# Substitutions in a minibinder against a DUF4288 domain-containing protein

The surface covered by this binder, on a DUF4288 domain-containing protein from unclassified Caudoviricetes, consisted of a short helical stretch and the loops on either side. It mixed aromatic and aliphatic side chains with many acidic ones.

Target sequence: MGWSIALIQNTVVVPEEERMAVAKKLIKVTDKFWDVDETISGVDAMNVVFYGGKLEFDGDDMEHMDYVTGNDEACAALAAAGATGRLTFGSLEGDNRGTFWGVEFASGHYRRLRATTADINWNIGTSIPA

Starting binder, 88 residues: PNVSRKRAKLLYKAIIKKFAQKNGIKELSPLQSKIISTIVRLLVESLFEGADYEAEIRAYIRALGFNDEQVDELMALLKEKAEELAAE

Folding the sequences together gives this model.
Amino acid sequence: MGWSIALIQNTVVVPEEERMAVAKKLIKVTDKFWDVDETISGVDAMNVVFYGGKLEFDGDDMEHMDYVTGNDEACAALAAAGATGRLTFGSLEGDNRGTFWGVEFASGHYRRLRATTADINWNIGTSIPA
Amino acid sequence: PNVSRKRAKLLYKAIIKKFAQKNGIKELSPLQSKIISTIVRLLVESLFEGADYEAEIRAYIRALGFNDEQVDELMALLKEKAEELAAE
Repeated sequence: MGWSIALIQNTVVVPEEERMAVAKKLIKVTDKFWDVDETISGVDAMNVVFYGGKLEFDGDDMEHMDYVTGNDEACAALAAAGATGRLTFGSLEGDNRGTFWGVEFASGHYRRLRATTADINWNIGTSIPA
Repeated sequence: PNVSRKRAKLLYKAIIKKFAQKNGIKELSPLQSKIISTIVRLLVESLFEGADYEAEIRAYIRALGFNDEQVDELMALLKEKAEELAAE
């Protein structure tokens, strides 16, 4: 039950008019929703997939915490719906600790992102005397 | 009932999330998300195993930040959904 994968950033925005359709597509193409009836209404689909207009990621479902970034069909559906922004995750435990991955959406396309802790670039503040 | 446990879980969660948005919760904190998941687990256990977790569910709804009227309202919506799912 530990938090071995964490959501790092989610700035993804899907145009409101596309949310119902893309939600139904995500339900169809991802393992997270394998047993949802494909006749689900668009409104119900939207409420399953989104909260407040943002894709929701459930830490209690660790097996499907990141059901998007590694799934080409899901990413393509979001891109085709006009998604923009970044969705990134990081591993906080185990052998992959300190690795980060994600996807960035723009202009009807997506690209994958990756990083490790070696990619941290610290902004250096002013020195404060004792 | 004929509904699967996973489908029931998702539909209950959708009701709770819609209620929370309507009542002013614009974003879910990690704690709020965990409380919702707990409520849903108890609802699914009640639906499939016949257990009565109403008092616990009401307490968790209150922990989301809802007053007694909101707790009553959400509980009524969840009971209505439970009847629909049991009849499928």

The binder's first helix ran from the target's Phe33 and Asp35, past Asn47, to Tyr51. A binder loop also touched that tyrosine, and the second helix reached the target's Asp60. All structures and binding changes described here came from computational modelling, with nothing measured. Each variant was built on and compared with the template, meaning the best design up to that point.

## K13A/Q21T

This pair of substitutions in the first helix was predicted to be harmful. In the template, binder Lys13 formed a salt bridge with target Asp58, while binder Gln21 packed against target Tyr51 and hydrogen-bonded to it and to the Gly52 backbone. Alanine has no charge and threonine has less reach than glutamine, so either could have contributed. The variant had no reliable binding pose to inspect.

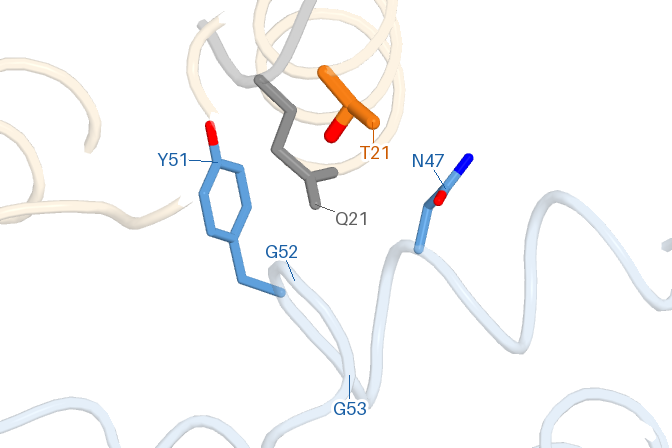
Q21T near target Asn47, Tyr51, Gly52 and Gly53, with the old side chain in gray, the new one in orange and target residues in blue. Each close-up shows one of several predicted models, with close polar atoms joined by dashes; the text goes by what most predictions agree on, which may be fewer bonds.

## L10E/A20L

The prediction for L10E/A20L was harmful, and the model could not place the binder with confidence. Both positions lay in the first helix, where Leu10 had rested on target Phe33 and Ala20 on target Tyr51. A charge may have suited the first contact poorly, or leucine may have crowded the second.

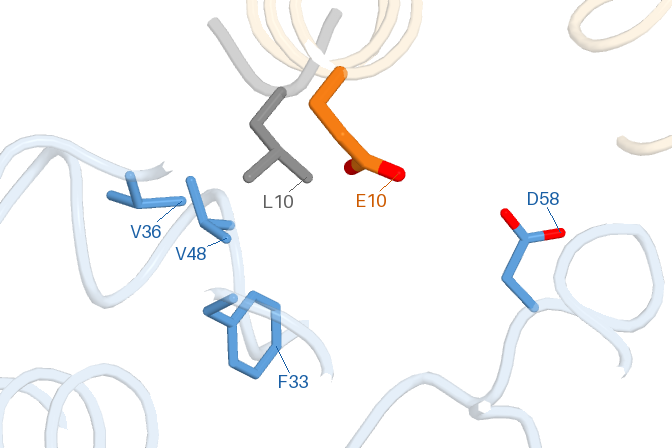
L10E beside target Phe33, Val36, Val48 and Asp58.

## S33K

S33K was predicted to be harmless, with no clear gain, and the template stayed as it was. Ser33, in the binder's second helix, had no steady contact with the target. The longer lysine hydrogen-bonded to the backbone of target Phe57, and binder Lys13 gained a salt bridge with target Asp60. These additions did not translate into a better result.

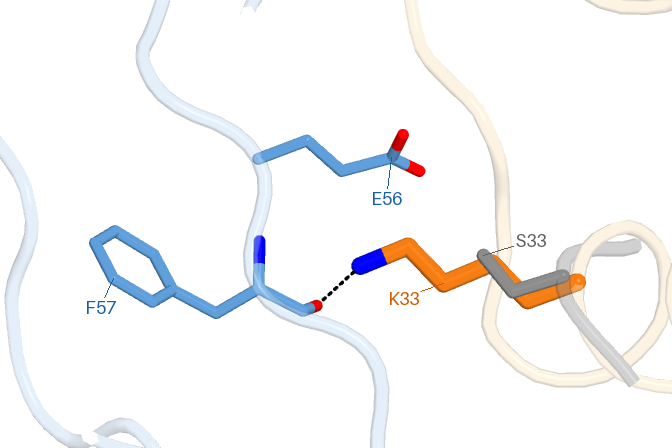
S33K with target Glu56 and Phe57.

## Q21A/S37P

Together these substitutions were predicted to be harmful, leaving the binding pose uncertain. Alanine removed most of the binder's Gln21 side chain from beside target Tyr51 and Gly52. Proline removed the hydroxyl of binder Ser37, a residue that had hydrogen-bonded to target Asp60, and may also have distorted the second helix. Their effects could not be separated.

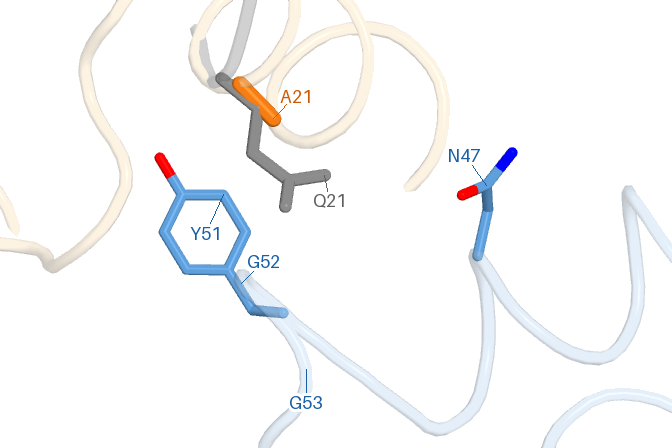
Q21A next to target Asn47, Tyr51, Gly52 and Gly53.

## K13E/K18Y

K13E/K18Y came out as harmful in the prediction, with no dependable placement on the target. Glutamate put a negative charge where binder Lys13 had paired with target Asp58, making repulsion a plausible cause. However, binder Lys18, which only grazed target Asn47, became a bulky tyrosine at the same time.

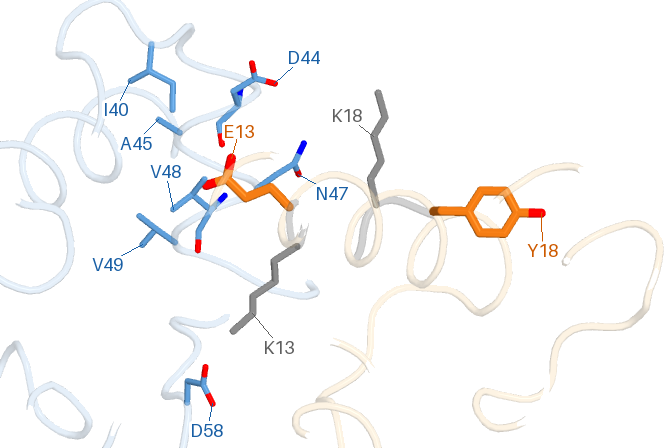
K13E/K18Y laid onto the earlier design's pose, with target Asp44, Asn47, Val48 and Asp58 among the residues drawn.

## S37N

Asparagine at binder position 37 was predicted to be helpful. Serine had hydrogen-bonded to target Asp60, whereas asparagine bonded to Asp58 as well. Its slightly longer side chain ends in an amide that can donate hydrogen bonds in different directions, which probably suited these neighboring carboxylates. Binder Lys6 also gained a hydrogen bond to the backbone of target Asp31. The S37N variant became the template.

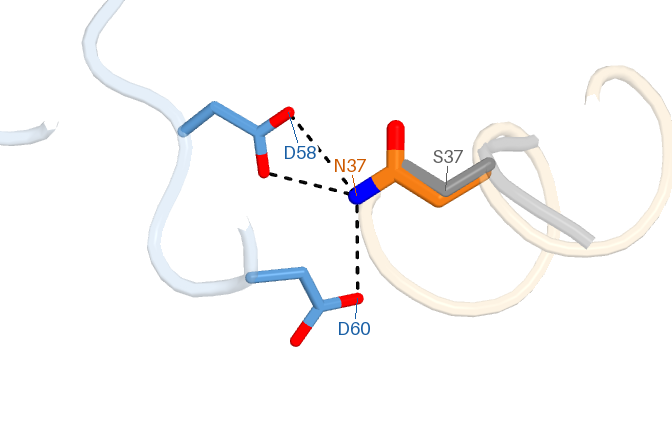
S37N with target Asp58 and Asp60.

## K6D/Q21V

This combination was predicted to be harmful and yielded no trustworthy pose. Binder Lys6, early in the first helix, had hydrogen-bonded to the backbone of target Asp31 and Lys32 and packed along the loop through Asp35. Aspartate was shorter and brought negative charge to an acidic area. Valine, meanwhile, lacked the amide that binder Gln21 offered near target Tyr51 and Gly52, so either change could have been responsible.

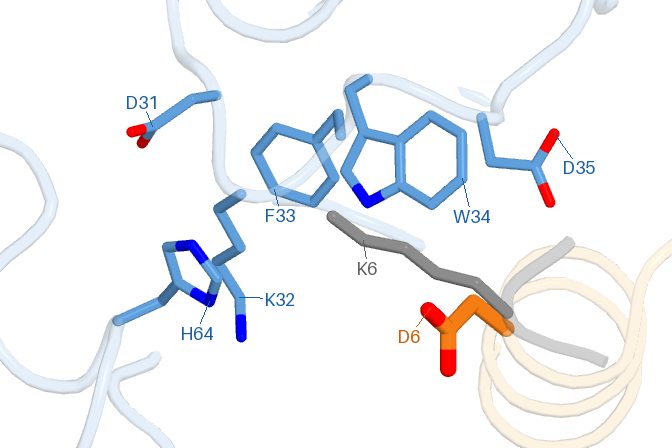
K6D near the target loop from Asp31 to Asp35, with His64 also drawn.

## K17E

Reversing the charge at binder position 17 was predicted to be harmful, and the model no longer settled on a pose. From the first helix, Lys17 had hydrogen-bonded to the backbone of target Asn47, Val48 and Phe50, packed on Tyr51 and formed a salt bridge with Glu56. A charged glutamate cannot donate hydrogen bonds to backbone carbonyls, and it would probably have repelled the target's Glu56.

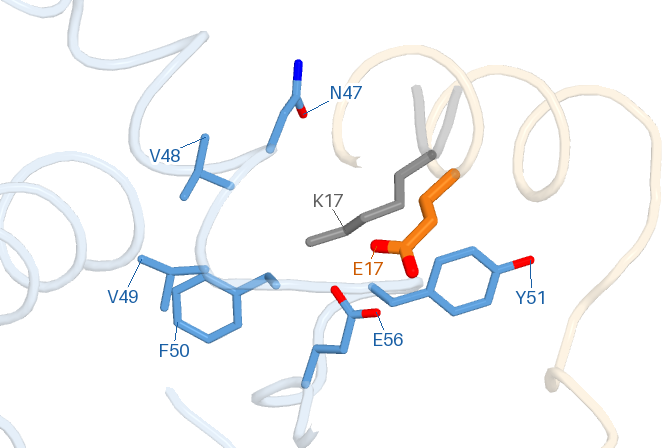
K17E facing target Asn47 through Tyr51 and Glu56.

## K17H/K18Q

K17H/K18Q was predicted to be very helpful. Binder His17 kept the hydrogen bond to the backbone of target Asn47 and packed on Asn47 and Tyr51, but gave up the other backbone bonds and the Glu56 salt bridge. Binder Gln18 packed on target Asn47, as Lys18 did in the template. Along the same helix, binder Ala14 shifted its packing from target Asn47 to Asp44, and Lys6 gained contact with target Val36, while hydrogen bonds to target Asp31 and Asp35 disappeared.

A compact ring that could both pack and donate a hydrogen bond may have fitted better than a flexible lysine, although neither substitution was tested alone. Both entered the template alongside S37N.

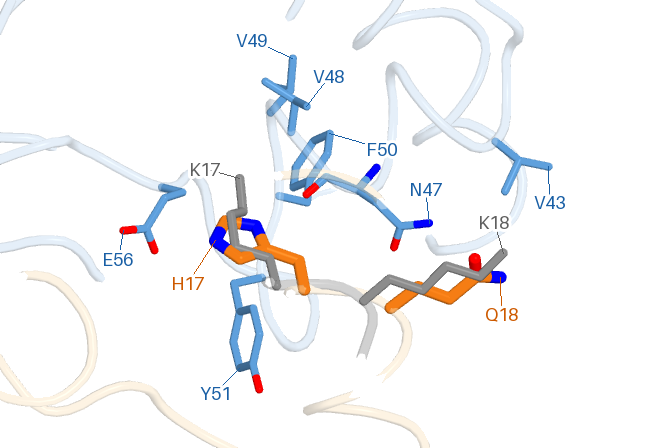
K17H/K18Q with target residues including Val43, Asn47, Tyr51 and Glu56.

## L28R

The model predicted L28R to be harmful. Leu28, in the loop between the binder's first two helices, had packed on target Tyr51. Arginine kept that contact and added a salt bridge with target Glu56, and binder Lys6 regained its bond to target Asp31. However, the backbone hydrogen bond between binder Gln21 and target Tyr51 was lost. A disturbed fit around the tyrosine may have outweighed the new charge pair.

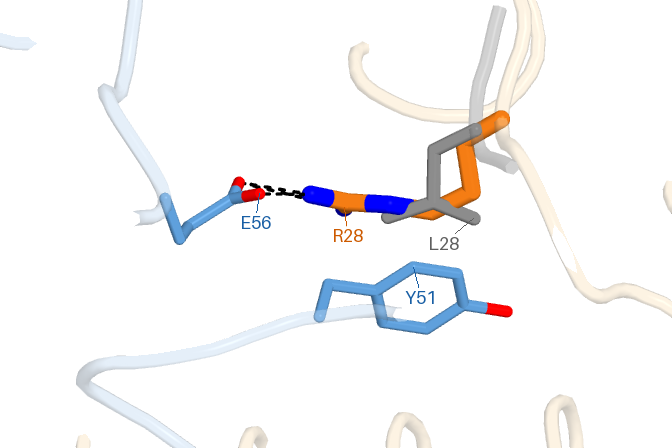
L28R beside target Tyr51 and Glu56.

## K6M

Methionine at binder position 6 was predicted to be harmless but no improvement, and it was not kept. It preserved the packing on target Asp35 and Val36 while losing lysine's salt bridge with Asp35 and hydrogen bond to the Lys32 backbone. Elsewhere, binder Ser4 bonded to the target's Asp35 backbone, Lys13 packed on target Val48, and Gln21 lost a bond to target Asn47. Positive charge therefore seemed dispensable at position 6 when a long side chain remained.

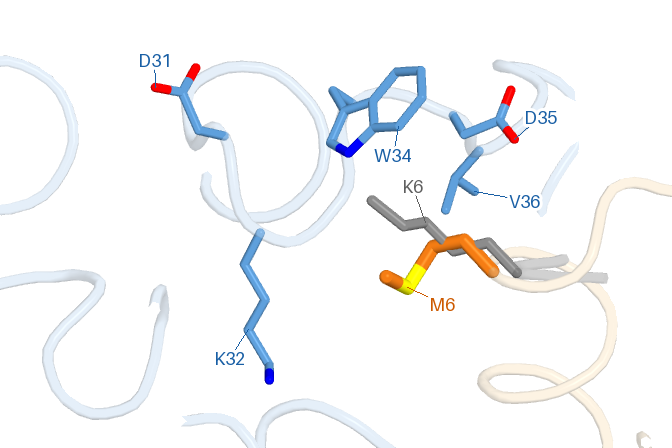
K6M with target Asp31, Lys32, Trp34, Asp35 and Val36.

## L10E

On its own, L10E was predicted to be very harmful. In this template, binder Leu10 packed against target Phe33, Val36 and Val48, and glutamate retained only the Val36 contact. Neighboring binder residues 6, 7 and 11 lost packing too. New contacts, including a salt bridge from binder Lys9 to target Asp58, did not compensate. The likely cause was a carboxylate in a hydrophobic patch, where shedding water is costly, which also fitted the earlier L10E/A20L result.

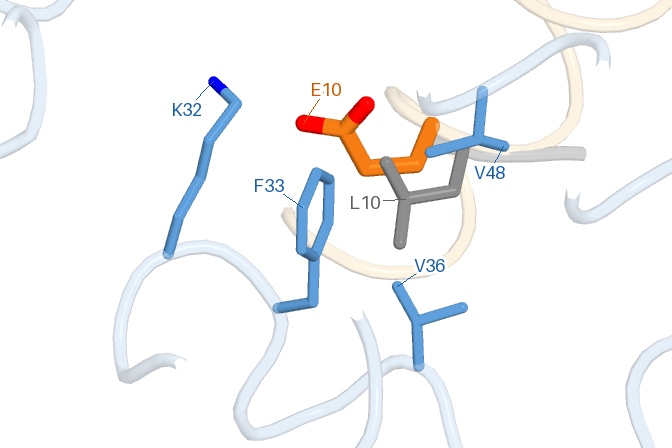
L10E among target Lys32, Phe33, Val36 and Val48.

## L11R

A strongly harmful effect was predicted for L11R. Leu11, in the binder's first helix, had packed against target Asp44, whereas arginine formed a salt bridge with target Asp37 instead. Binder Arg7 gained a bond to the target's Asp35 backbone, and Lys6 lost contact with target Val36. Leucine's close packing was apparently worth more than a charge pair, even on this acidic surface.

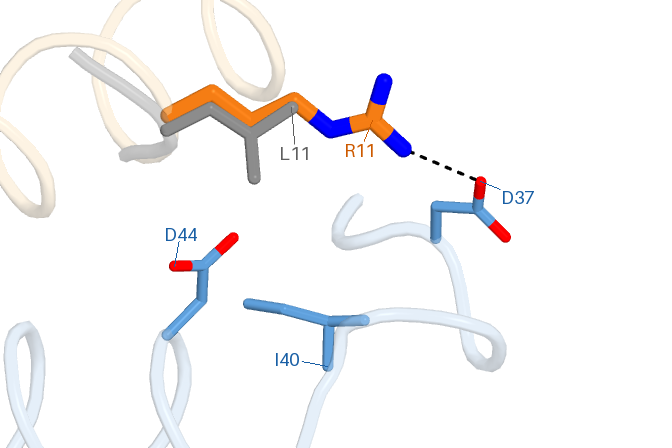
L11R near target Asp37, Ile40 and Asp44.

## R7E/Q21S

These substitutions in the first helix were together predicted to be very harmful. Binder Arg7 had packed on target Asp37, and glutamate placed a like charge close to it. Binder Ser21 kept the packing and backbone hydrogen bond with target Tyr51 but lost glutamine's bonds to Asn47 and Gly52. Binder His17 also stopped packing on target Asn47. Repulsion and shortened reach were both plausible contributors.

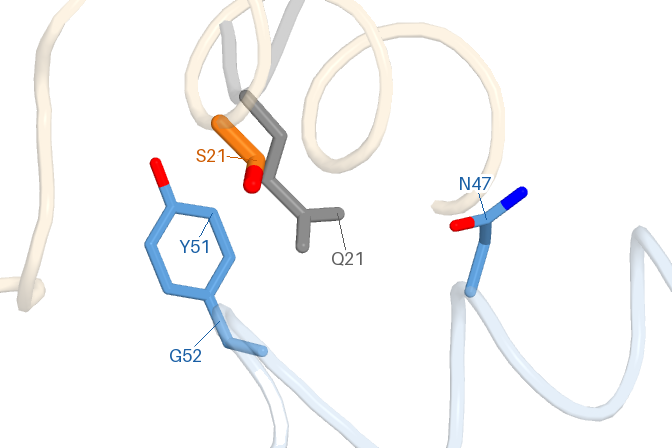
Q21S with target Asn47, Tyr51 and Gly52.

## A14Y/E27L

For A14Y/E27L, the prediction was strongly harmful, and no convincing pose emerged. Binder Ala14 had sat against Asp44 on the target's helix, probably with little room for a tyrosine ring. Binder Glu27, in the loop, had only brushed target Tyr51. Crowding at position 14 was the more obvious explanation, but it was not tested separately.

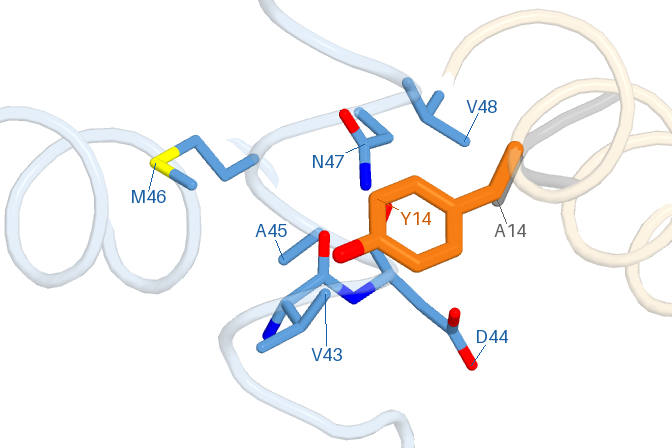
A14Y laid onto the earlier design's pose, beside target Val43 through Val48.

## L28A/N37Q

This variant was predicted to be very harmful. Binder Ala28 still touched target Tyr51, with less side chain to offer than leucine. Binder Gln37 lost asparagine's hydrogen bonds and only skimmed target Asp58, Gly59 and Asp60, suggesting that the extra methylene misplaced the amide. The first helix gained contacts with target Thr39 and Asp58 but lost some with Asp37, Asn47 and Tyr51. Either substitution could have driven the decline.

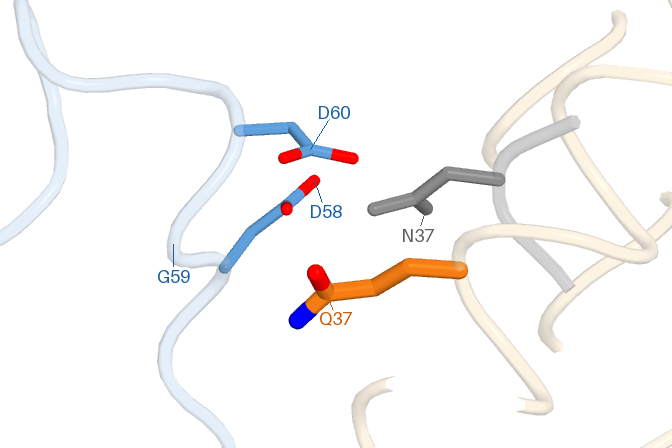
N37Q beside target Asp58, Gly59 and Asp60.

## K26Y/L28Y

Placing two tyrosines in the binder's loop was predicted to be very harmful, and the binding pose became unreliable. Binder Lys26 had made only glancing contact with target Tyr51 and Gly52, while Leu28 had packed on Tyr51. The rings may have crowded this site or reshaped the loop, although there were no dependable contacts to confirm either idea.

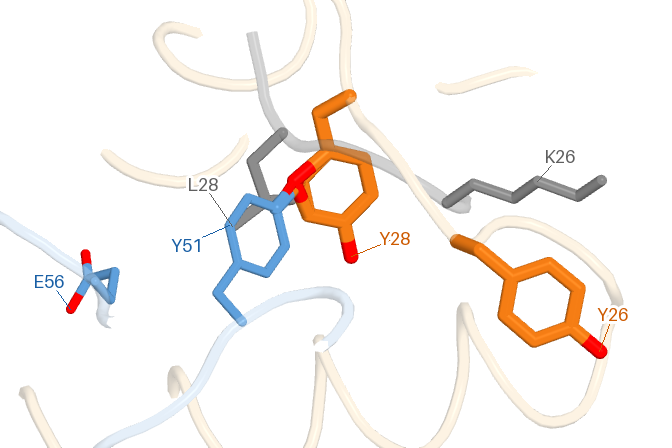
K26Y/L28Y near target Tyr51 and Glu56.

## S33K

On the template carrying K17H/K18Q/S37N, S33K was predicted to be helpful, and it was kept. Binder Ser33 had scarcely reached target Glu56. Lysine formed a salt bridge with it and hydrogen-bonded to the Phe57 backbone, while binder Arg7 lost its packing on target Asp37.

When S33K had made no difference earlier, binder Lys17 was already paired with target Glu56. Its replacement by histidine may have freed that carboxylate for Lys33, illustrating how a substitution's value can depend on its neighbors.

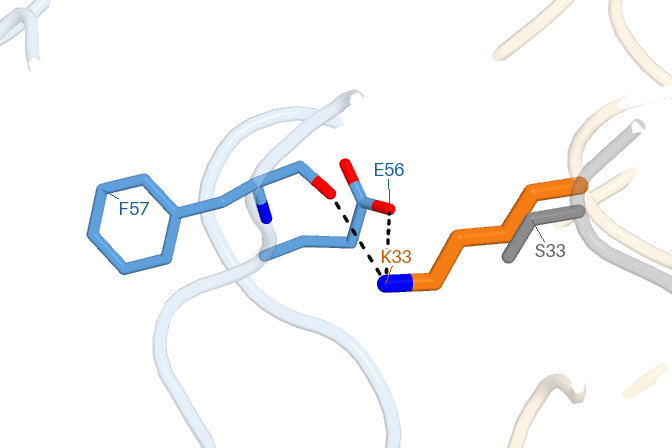
S33K alongside target Glu56 and Phe57.

## The best design

The best design carried K17H/K18Q/S33K/S37N. It was predicted to bind far better than the starting binder, and its modelled interface was confident.

Final sequence: PNVSRKRAKLLYKAIIHQFAQKNGIKELSPLQKKIINTIVRLLVESLFEGADYEAEIRAYIRALGFNDEQVDELMALLKEKAEELAAE

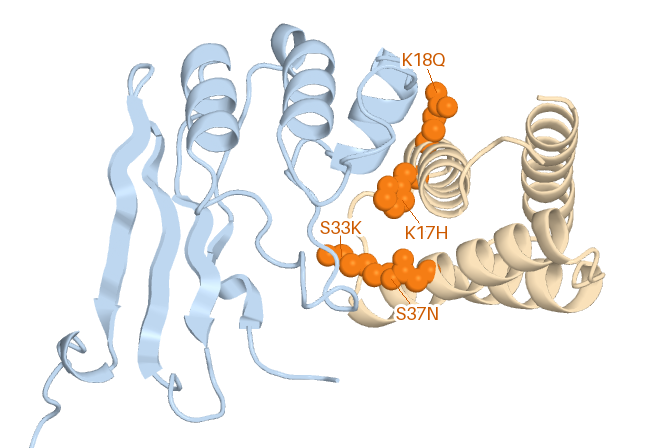
The whole final complex, with the target in pale blue, the binder in pale orange and the side chains that differ from the start as orange spheres.

## What this target wanted from a binder

The predictions favored hydrophobic packing from the first helix, with binder Leu10 against target Phe33, Val36, Ile40 and Val48, and binder Leu11 against target Asp44. A small residue at binder position 14 appeared to suit the close approach to the target's helix. Position 6 accepted either lysine or methionine.

Around target Asn47 and Tyr51, they favored binder His17 and Gln18 as a pair, with Ala20, Gln21 and the loop's Ile25 and Leu28 completing the contact with the tyrosine. Every variant that replaced binder Gln21 fared worse, though always with a second substitution present.

The target's Glu56, Asp58 and Asp60 were best met by well-placed donors and positive charges. Binder Asn37 spanned the aspartates and Lys33 paired with Glu56 once Lys17 was gone, supported by salt bridges from binder Lys13 and Lys34.

The predictions disfavored new acidic residues on the binding face, especially at binder positions 10 and 17, and, less certainly, bulky rings at positions 14 and 28. They also disfavored replacing binder Leu11 or Leu28 with arginine, even though each replacement gained a salt bridge.